# Nanobody substitutions at the interface with VirG

The target was the regulatory protein VirG from Hyphomicrobiales.

Target sequence: MALEAAGEEIIGFEDWKLNLSRRQLLDPEGVEVELTTGEFDMLTTFARHAGRVLTRDVLMELTRGRNLEAFDRTIDAQIVRLRRKIETDPKKPQFIKAVRGVGYVFTAKLD

Starting nanobody, numbered sequentially: EVQLVESGGGQVETGGSLRLSCQASGSISSLNLMAWFRQRPGKEREFVATILIGSNYLTYGSSVKGRFTISRDNAKSTVYLQMNSLKPEDTAVYYCYALSDDSDSWGQGTQVTVSS

Folding the sequences together gives this model.
Amino acid sequence: MALEAAGEEIIGFEDWKLNLSRRQLLDPEGVEVELTTGEFDMLTTFARHAGRVLTRDVLMELTRGRNLEAFDRTIDAQIVRLRRKIETDPKKPQFIKAVRGVGYVFTAKLD
Amino acid sequence: EVQLVESGGGQVETGGSLRLSCQASGSISSLNLMAWFRQRPGKEREFVATILIGSNYLTYGSSVKGRFTISRDNAKSTVYLQMNSLKPEDTAVYYCYALSDDSDSWGQGTQVTVSS
């Protein structure tokens, strides 16, 4: 068995591939989408908790807060930036949806 | 815009069971998600359980996992919360929630009171 296959953790959703070992995101066409450290950690958190409604406080705890940039210190701002990279229409998101007054939920279908 | 009506709340002793129902005004098969939330006295509204409608994927809050079960009946446009092994800390108003591509909806809530 190849060592690389045994060491890689990949989460697939709707034909995207989130490679946790390489910290790499591939879109459905196999093209790499570059994420900042904070964006990658946020997406990983959502994919690991698909279907679970996560409050801002829980998202901050799960991402450890430290990966948020000074200009993007709010969870909302980081989600806006992430949506611009992974949603077909960020104004009508299909993967990361808001639950008004509560938080956010990842509704993408895992492969 | 779907409208939601909860029922099945009431008073029950510690260790007892209740089944909550949430009837939607239209078909639930096209929704993204239906969920139960609760608001305990003096606390913020918190997540209890979800069902992702398309995949039938279920998730639970840590304090209820193993005791509560979310399920659905598409023919009746209804989602259920079976609540077993109830504890006084489960006392709360329970809210049904539905999420679609374009909107979300909350029910008006149903009170659950667990006495010792």

All structures and binding outcomes were computed rather than measured.

## 1. T59R and Y97Q

With the starting design as the baseline, T59R with Y97Q greatly lowered predicted affinity. Thr59 in CDR2 had hydrogen-bonded to the backbone of target Gly51, and Tyr97 in CDR3 had rested against target Val99. The mutant could not be placed reliably, and the two effects could not be separated.

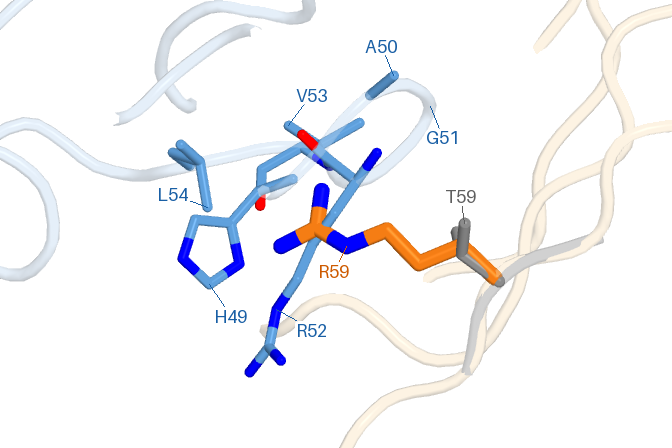
T59R overlaid on the earlier pose, with the old side chain gray, the new one orange and target residues His49 to Leu54 blue. In every panel, a dashed line is a polar contact in that particular model; the text goes by what most predictions agree on, which may be fewer bonds.

## 2. Y97E

Y97E appeared highly detrimental to predicted binding, and no dependable pose emerged. Replacing an aromatic ring with a carboxylate probably suited the nonpolar surface of target Val99 poorly.

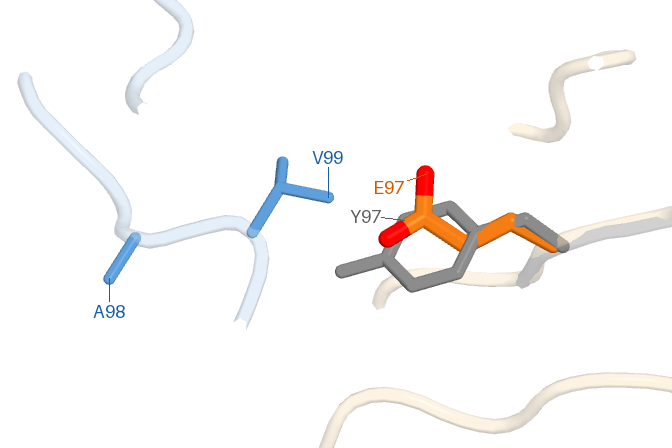
Y97E overlaid on the earlier pose, near target Ala98 and Val99.

## 3. L52V

The L52V mutant was predicted to bind worse. Leu52 in CDR2 had lain against target Gly51 and Thr107. The mutant's pose was uncertain, but the shorter valine may have failed to fill the space between these loop residues.

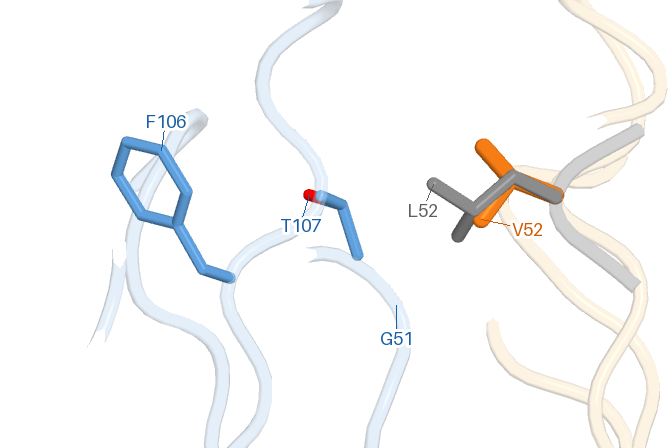
L52V near target Gly51, Phe106 and Thr107.

## 4. L33I and Y97W

The predicted effect of L33I with Y97W on binding was a reduction. Leu33 in CDR1 had touched target Val105, and Tyr97 target Val99, both strand residues. The replacements kept hydrophobic character but changed shape, so either could have spoiled a close fit. No reliable pose was available to distinguish them.

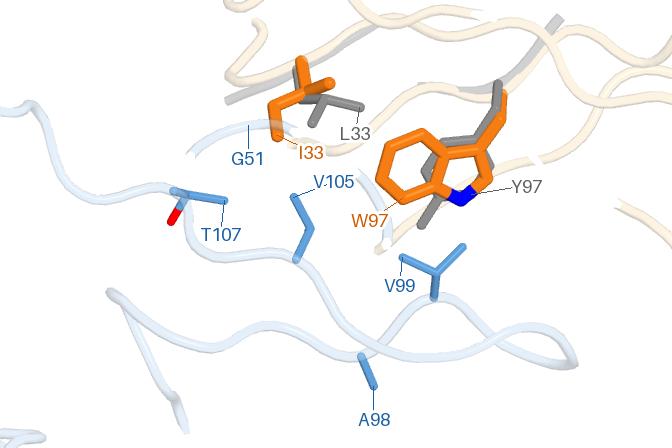
L33I and Y97W near target Val99, Val105 and Thr107.

## 5. T50Q

With T50Q, the binder was expected to bind much less tightly. Thr50 in CDR2 had sat against target Gly51 and hydrogen-bonded to its backbone. The mutant had no clear placement; glutamine can also form hydrogen bonds but was perhaps too long for so close an approach.

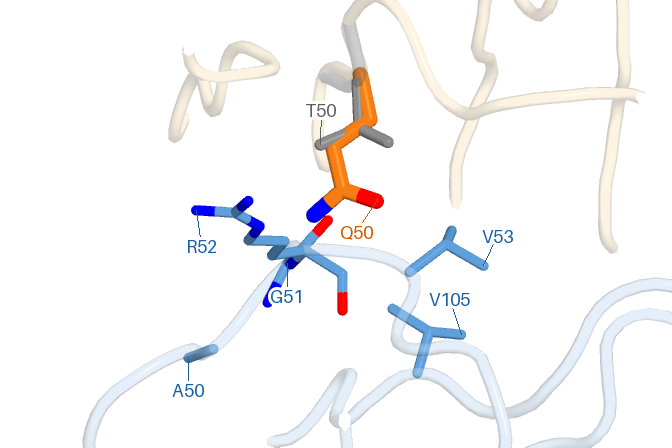
T50Q overlaid on the earlier pose, near target Ala50, Gly51 and Arg52.

## 6. G54V

G54V was predicted to preserve affinity. Neither glycine nor valine at this CDR2 position touched the target consistently, which probably explained the tolerance. The starting design remained the running best.

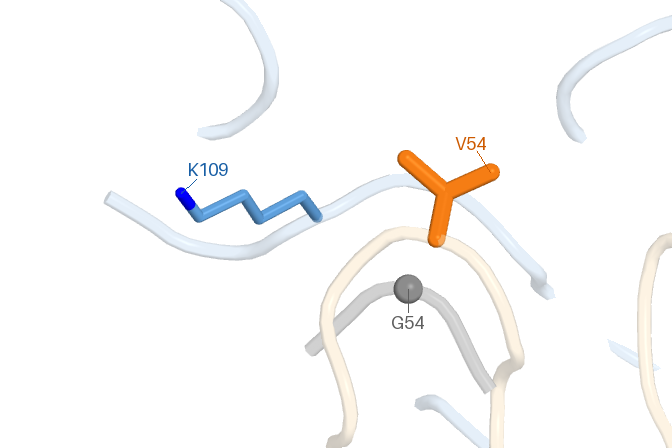
G54V near target Lys109.

## 7. T59R

Relative to the running best, T59R alone raised predicted affinity. Arg59 kept threonine's contacts with target Gly51 and Arg52, added target His49, and hydrogen-bonded to the backbone of Ala50 instead of Gly51. The longer side chain may have helped by covering more of this loop. T59R was carried forward, and the result pointed to Y97Q as the liability in mutant 1.

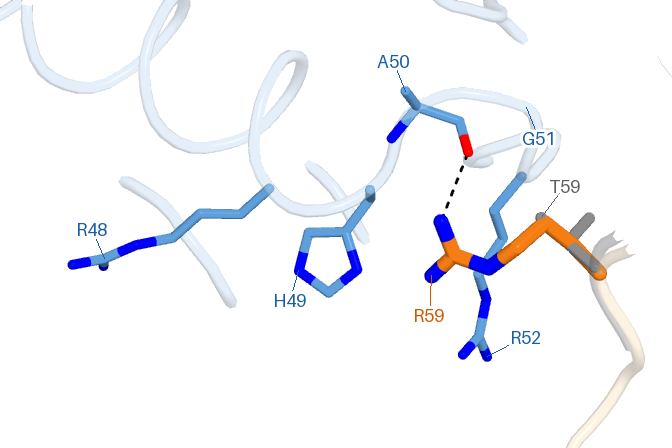
T59R beside target Arg48 to Arg52.

## 8. L52Q and S55T

L52Q with S55T appeared very damaging to predicted binding and left the pose unresolved. In CDR2, Leu52 had contacted target Gly51 and Thr107, whereas Ser55 had only grazed target Lys109. A polar amide in place of the well-packed leucine was the likelier cause, although neither substitution was tested alone.

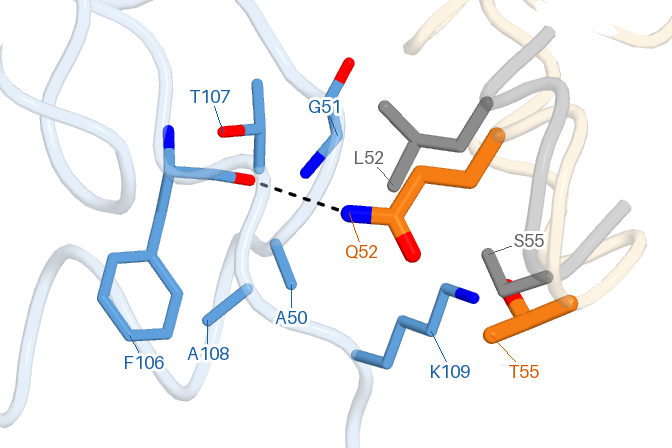
L52Q and S55T near target Gly51, Thr107 and Lys109.

## 9. D101Y and D104E

The mutant carrying D101Y and D104E was predicted to bind far better. In the running best, both CDR3 aspartates had made only marginal contact. Tyr101 lay against target Gln94 and used its backbone to hydrogen-bond to target Gln94 and Lys97. Glu104, one methylene longer than aspartate, formed a salt bridge with target Arg100 and a hydrogen bond to its backbone.

Elsewhere, framework Phe37 reached target Val99 and the backbone of framework Tyr60 bonded to target Arg52, while Thr50 lost its packing against target Gly51. The gain could not be divided between the substitutions, and both were carried forward.

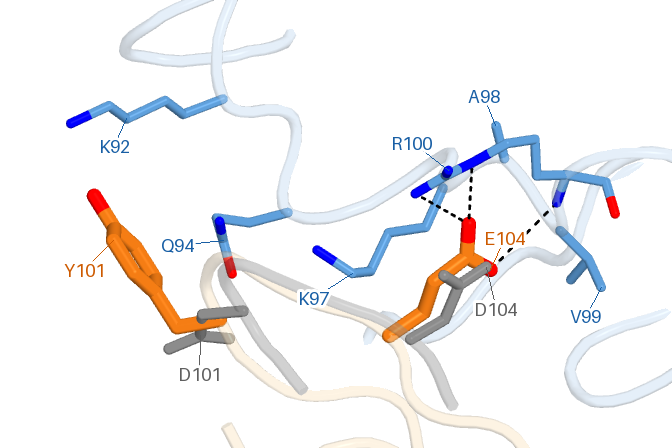
D101Y and D104E near target Gln94, Lys97 and Arg100.

## 10. L99W

Judged against the running best, the effect of L99W was a large reduction in predicted binding. Leu99 in CDR3 had rested on target Lys97. The mutant adopted a different pose, with Trp99 against target His49, Arg52, Leu54, Val58 and Leu62, suggesting that the bulky indole did not fit the original arrangement.

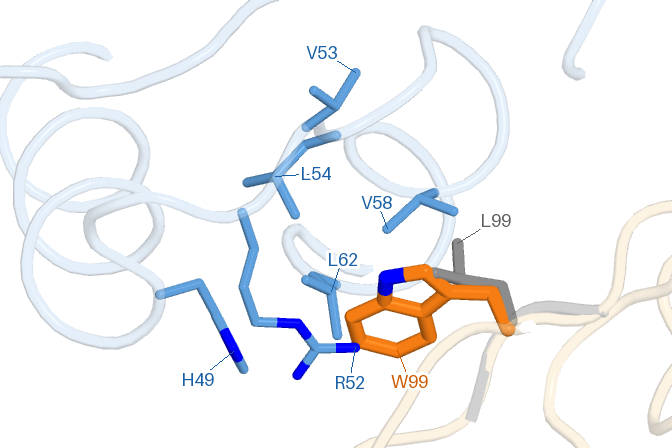
L99W, with the old binder overlaid on the new pose, near target His49, Arg52, Leu54, Val58 and Leu62.

## 11. R59T

With the reversion R59T, the binder was expected to bind about as tightly. Thr59 hydrogen-bonded to the backbone of target Gly51 instead of Ala50 and gave up the contact with target Arg52. Either residue could thus anchor this loop, and arginine's earlier advantage may have depended on the rest of the interface. Arg59 was retained.

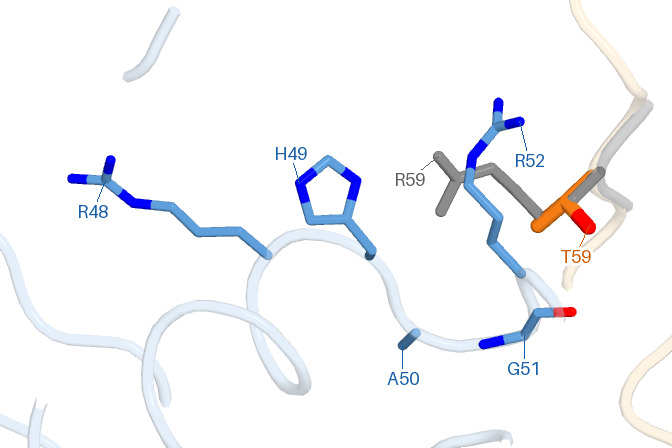
R59T beside target Arg48 to Arg52.

## 12. G54A

G54A was classed as affinity-preserving in the prediction. Gly54 had only brushed target Lys109, and alanine made no persistent contact. As with valine, the position seemed peripheral, and glycine was kept.

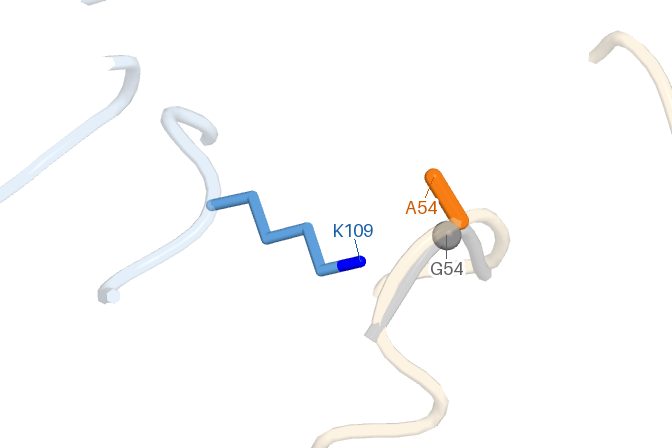
G54A near target Lys109.

## 13. Y97W and Y101F

Against the running best, Y97W with Y101F sharply lowered predicted affinity, leaving no trustworthy pose. Phenylalanine could in principle have kept Tyr101's ring contact with target Gln94 and its backbone hydrogen bonds. Suspicion therefore fell on the larger ring beside target Val99, as Y97W was also present in mutant 4, but it was never isolated.

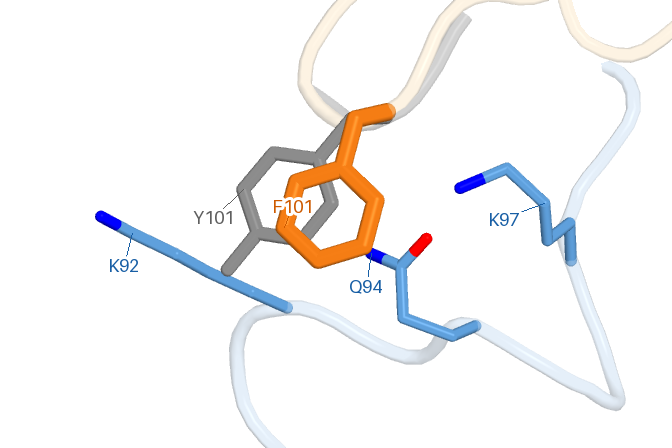
Y101F overlaid on the earlier pose, near target Lys92, Gln94 and Lys97.

## 14. Y57I

Y57I appeared beneficial to predicted binding. Tyr57 in CDR2 had scarcely reached target Ala50, whereas Ile57 settled against target Leu110. Binder Ser55 also gained a hydrogen bond to the Leu110 backbone, although framework Trp106 lost contact with target Val102. The pairing of two aliphatic side chains plausibly drew CDR2 toward the target's C-terminal loop. Y57I was carried forward.

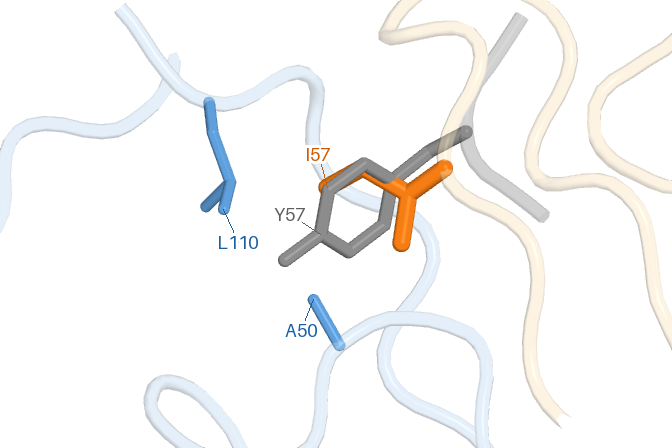
Y57I near target Ala50 and Leu110.

## 15. R59G and S100G

The mutant with R59G and S100G was predicted to bind far worse. Gly59 lost arginine's hydrogen bond to target Ala50 and its packing against Gly51, keeping only a faint contact with Arg52. The hydrogen bonds from Ser55 to target Leu110 and from Tyr60 to target Arg52 also disappeared. In CDR3, Gly100 formed a backbone hydrogen bond to target Lys97, which serine had hardly touched, and Asn32 in CDR1 also met Lys97. These gains evidently did not compensate.

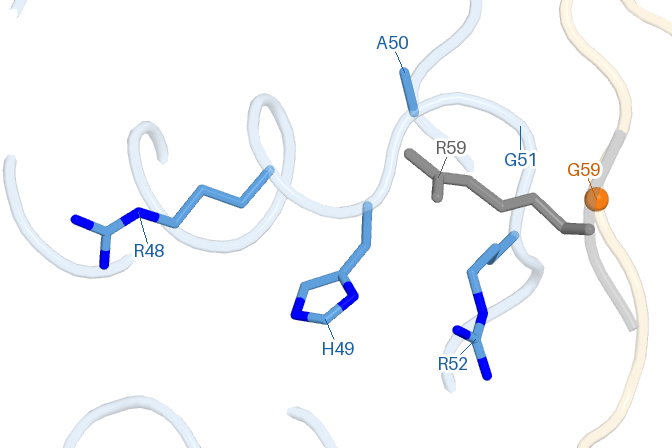
R59G from the double mutant, beside target Arg48 to Arg52.

## 16. R59G

The predicted effect of R59G alone was a reduction in binding, though a smaller one. The same CDR2 and Tyr60 interactions were lost, and Asn32 again met target Lys97. Since threonine had been tolerated, position 59 seemed to need a side chain able to hydrogen-bond to the target loop, rather than a positive charge. The comparison with mutant 15 implied an additional cost from S100G, which the contacts did not explain.

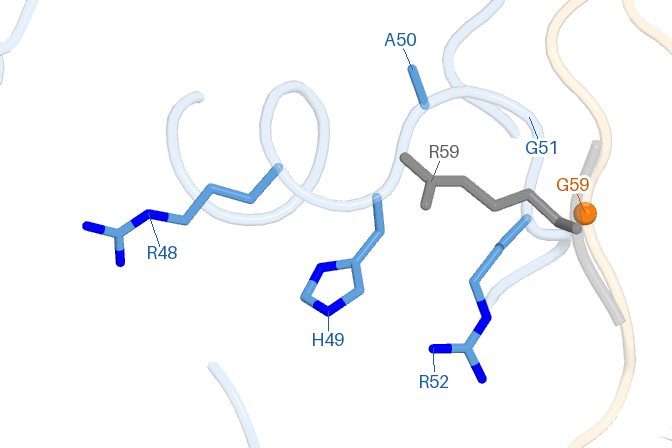
R59G beside target Arg48 to Arg52.

## 17. Y101V

With Y101V, the binder was expected to bind roughly as tightly. Val101 lost tyrosine's interactions with target Gln94 but kept the backbone hydrogen bond to target Lys97. The aromatic ring therefore seemed dispensable, which further implicated Y97W in mutant 13. Tyr101 was retained.

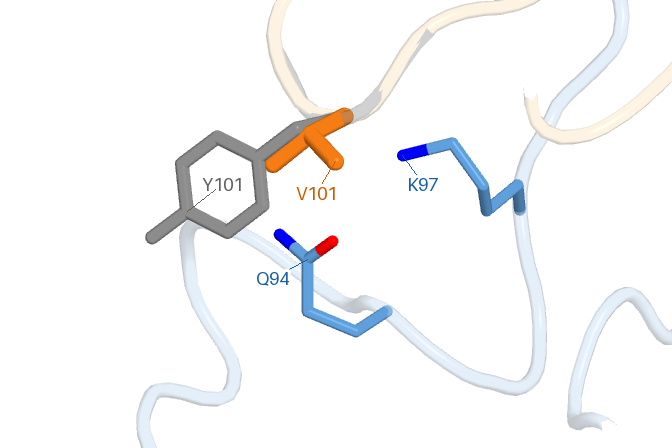
Y101V near target Gln94 and Lys97.

## 18. E104D

The reversion E104D was predicted to be affinity-lowering. In the running best, Glu104 hydrogen-bonded to the backbone of target Arg100, although the salt bridge was no longer evident. Asp104 made no lasting contact. With the charge unchanged, reach was the probable difference, suggesting that D104E had contributed to the gain in mutant 9.

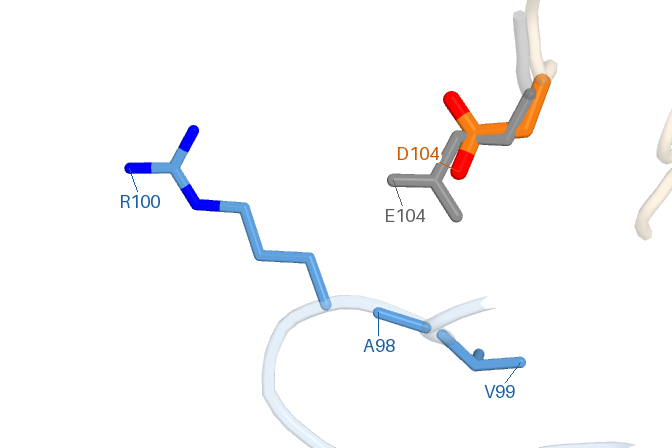
E104D near target Ala98, Val99 and Arg100.

## 19. Y97A

Compared with the running best, Y97A greatly lowered predicted affinity, and the binder could not be positioned with confidence. Alanine is nonpolar but was presumably too small to replace the ring against target Val99. Every mutant that altered Tyr97 had fared worse, consistent with a need for both its size and its shape.

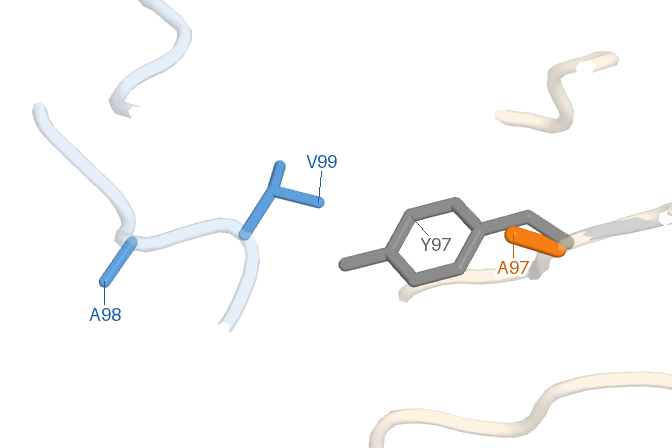
Y97A overlaid on the earlier pose, near target Ala98 and Val99.

## The final design

The best design overall was mutant 14, carrying Y57I, T59R, D101Y and D104E. It was predicted to bind far better than the starting design, and its interface was modelled with confidence.

Final sequence: EVQLVESGGGQVETGGSLRLSCQASGSISSLNLMAWFRQRPGKEREFVATILIGSNILRYGSSVKGRFTISRDNAKSTVYLQMNSLKPEDTAVYYCYALSYDSESWGQGTQVTVSS

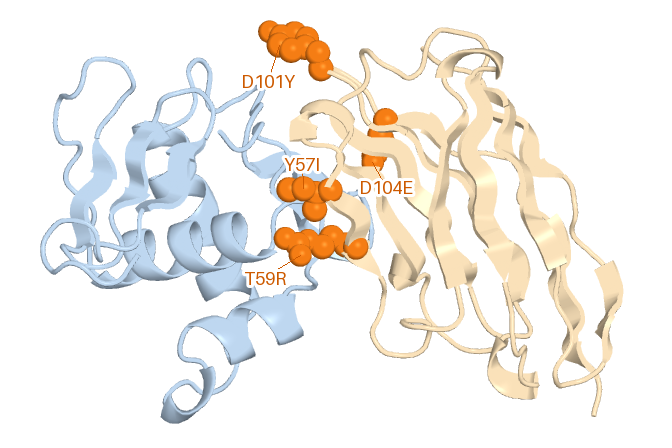
The final complex, with the target pale blue, the binder pale orange and side chains that differ from the start as orange spheres.

## What the predictions favored against VirG

The predictions favored close nonpolar packing against the target's strand valines. Binder Tyr97 against Val99 appeared especially important and was flanked by framework Phe37 and Trp106. Binder Leu33 met target Val105, and framework Phe47 met target Arg52 and Val53, though neither was varied alone.

Along the target loop from Ala50 to Arg52, the models favored backbone hydrogen bonds from a compact threonine at binder position 50 and from arginine or threonine at 59. Leucine suited binder position 52, between target Gly51 and Thr107, and isoleucine suited 57, against target Leu110. In CDR3, the preferred features were leucine at 99 against target Lys97, a backbone hydrogen bond from 101 to that lysine, and glutamate at 104 to reach target Arg100. Binder position 54 tolerated alanine or valine, and 101 tolerated valine.

The predictions argued against a small or charged residue at binder position 97, glutamine at 50, valine at 52, glycine at 59, tryptophan at 99 and aspartate at 104. Glutamine at 52 or 97, tryptophan at 97 and glycine at 100 were also disfavored, but only on the evidence of double mutants.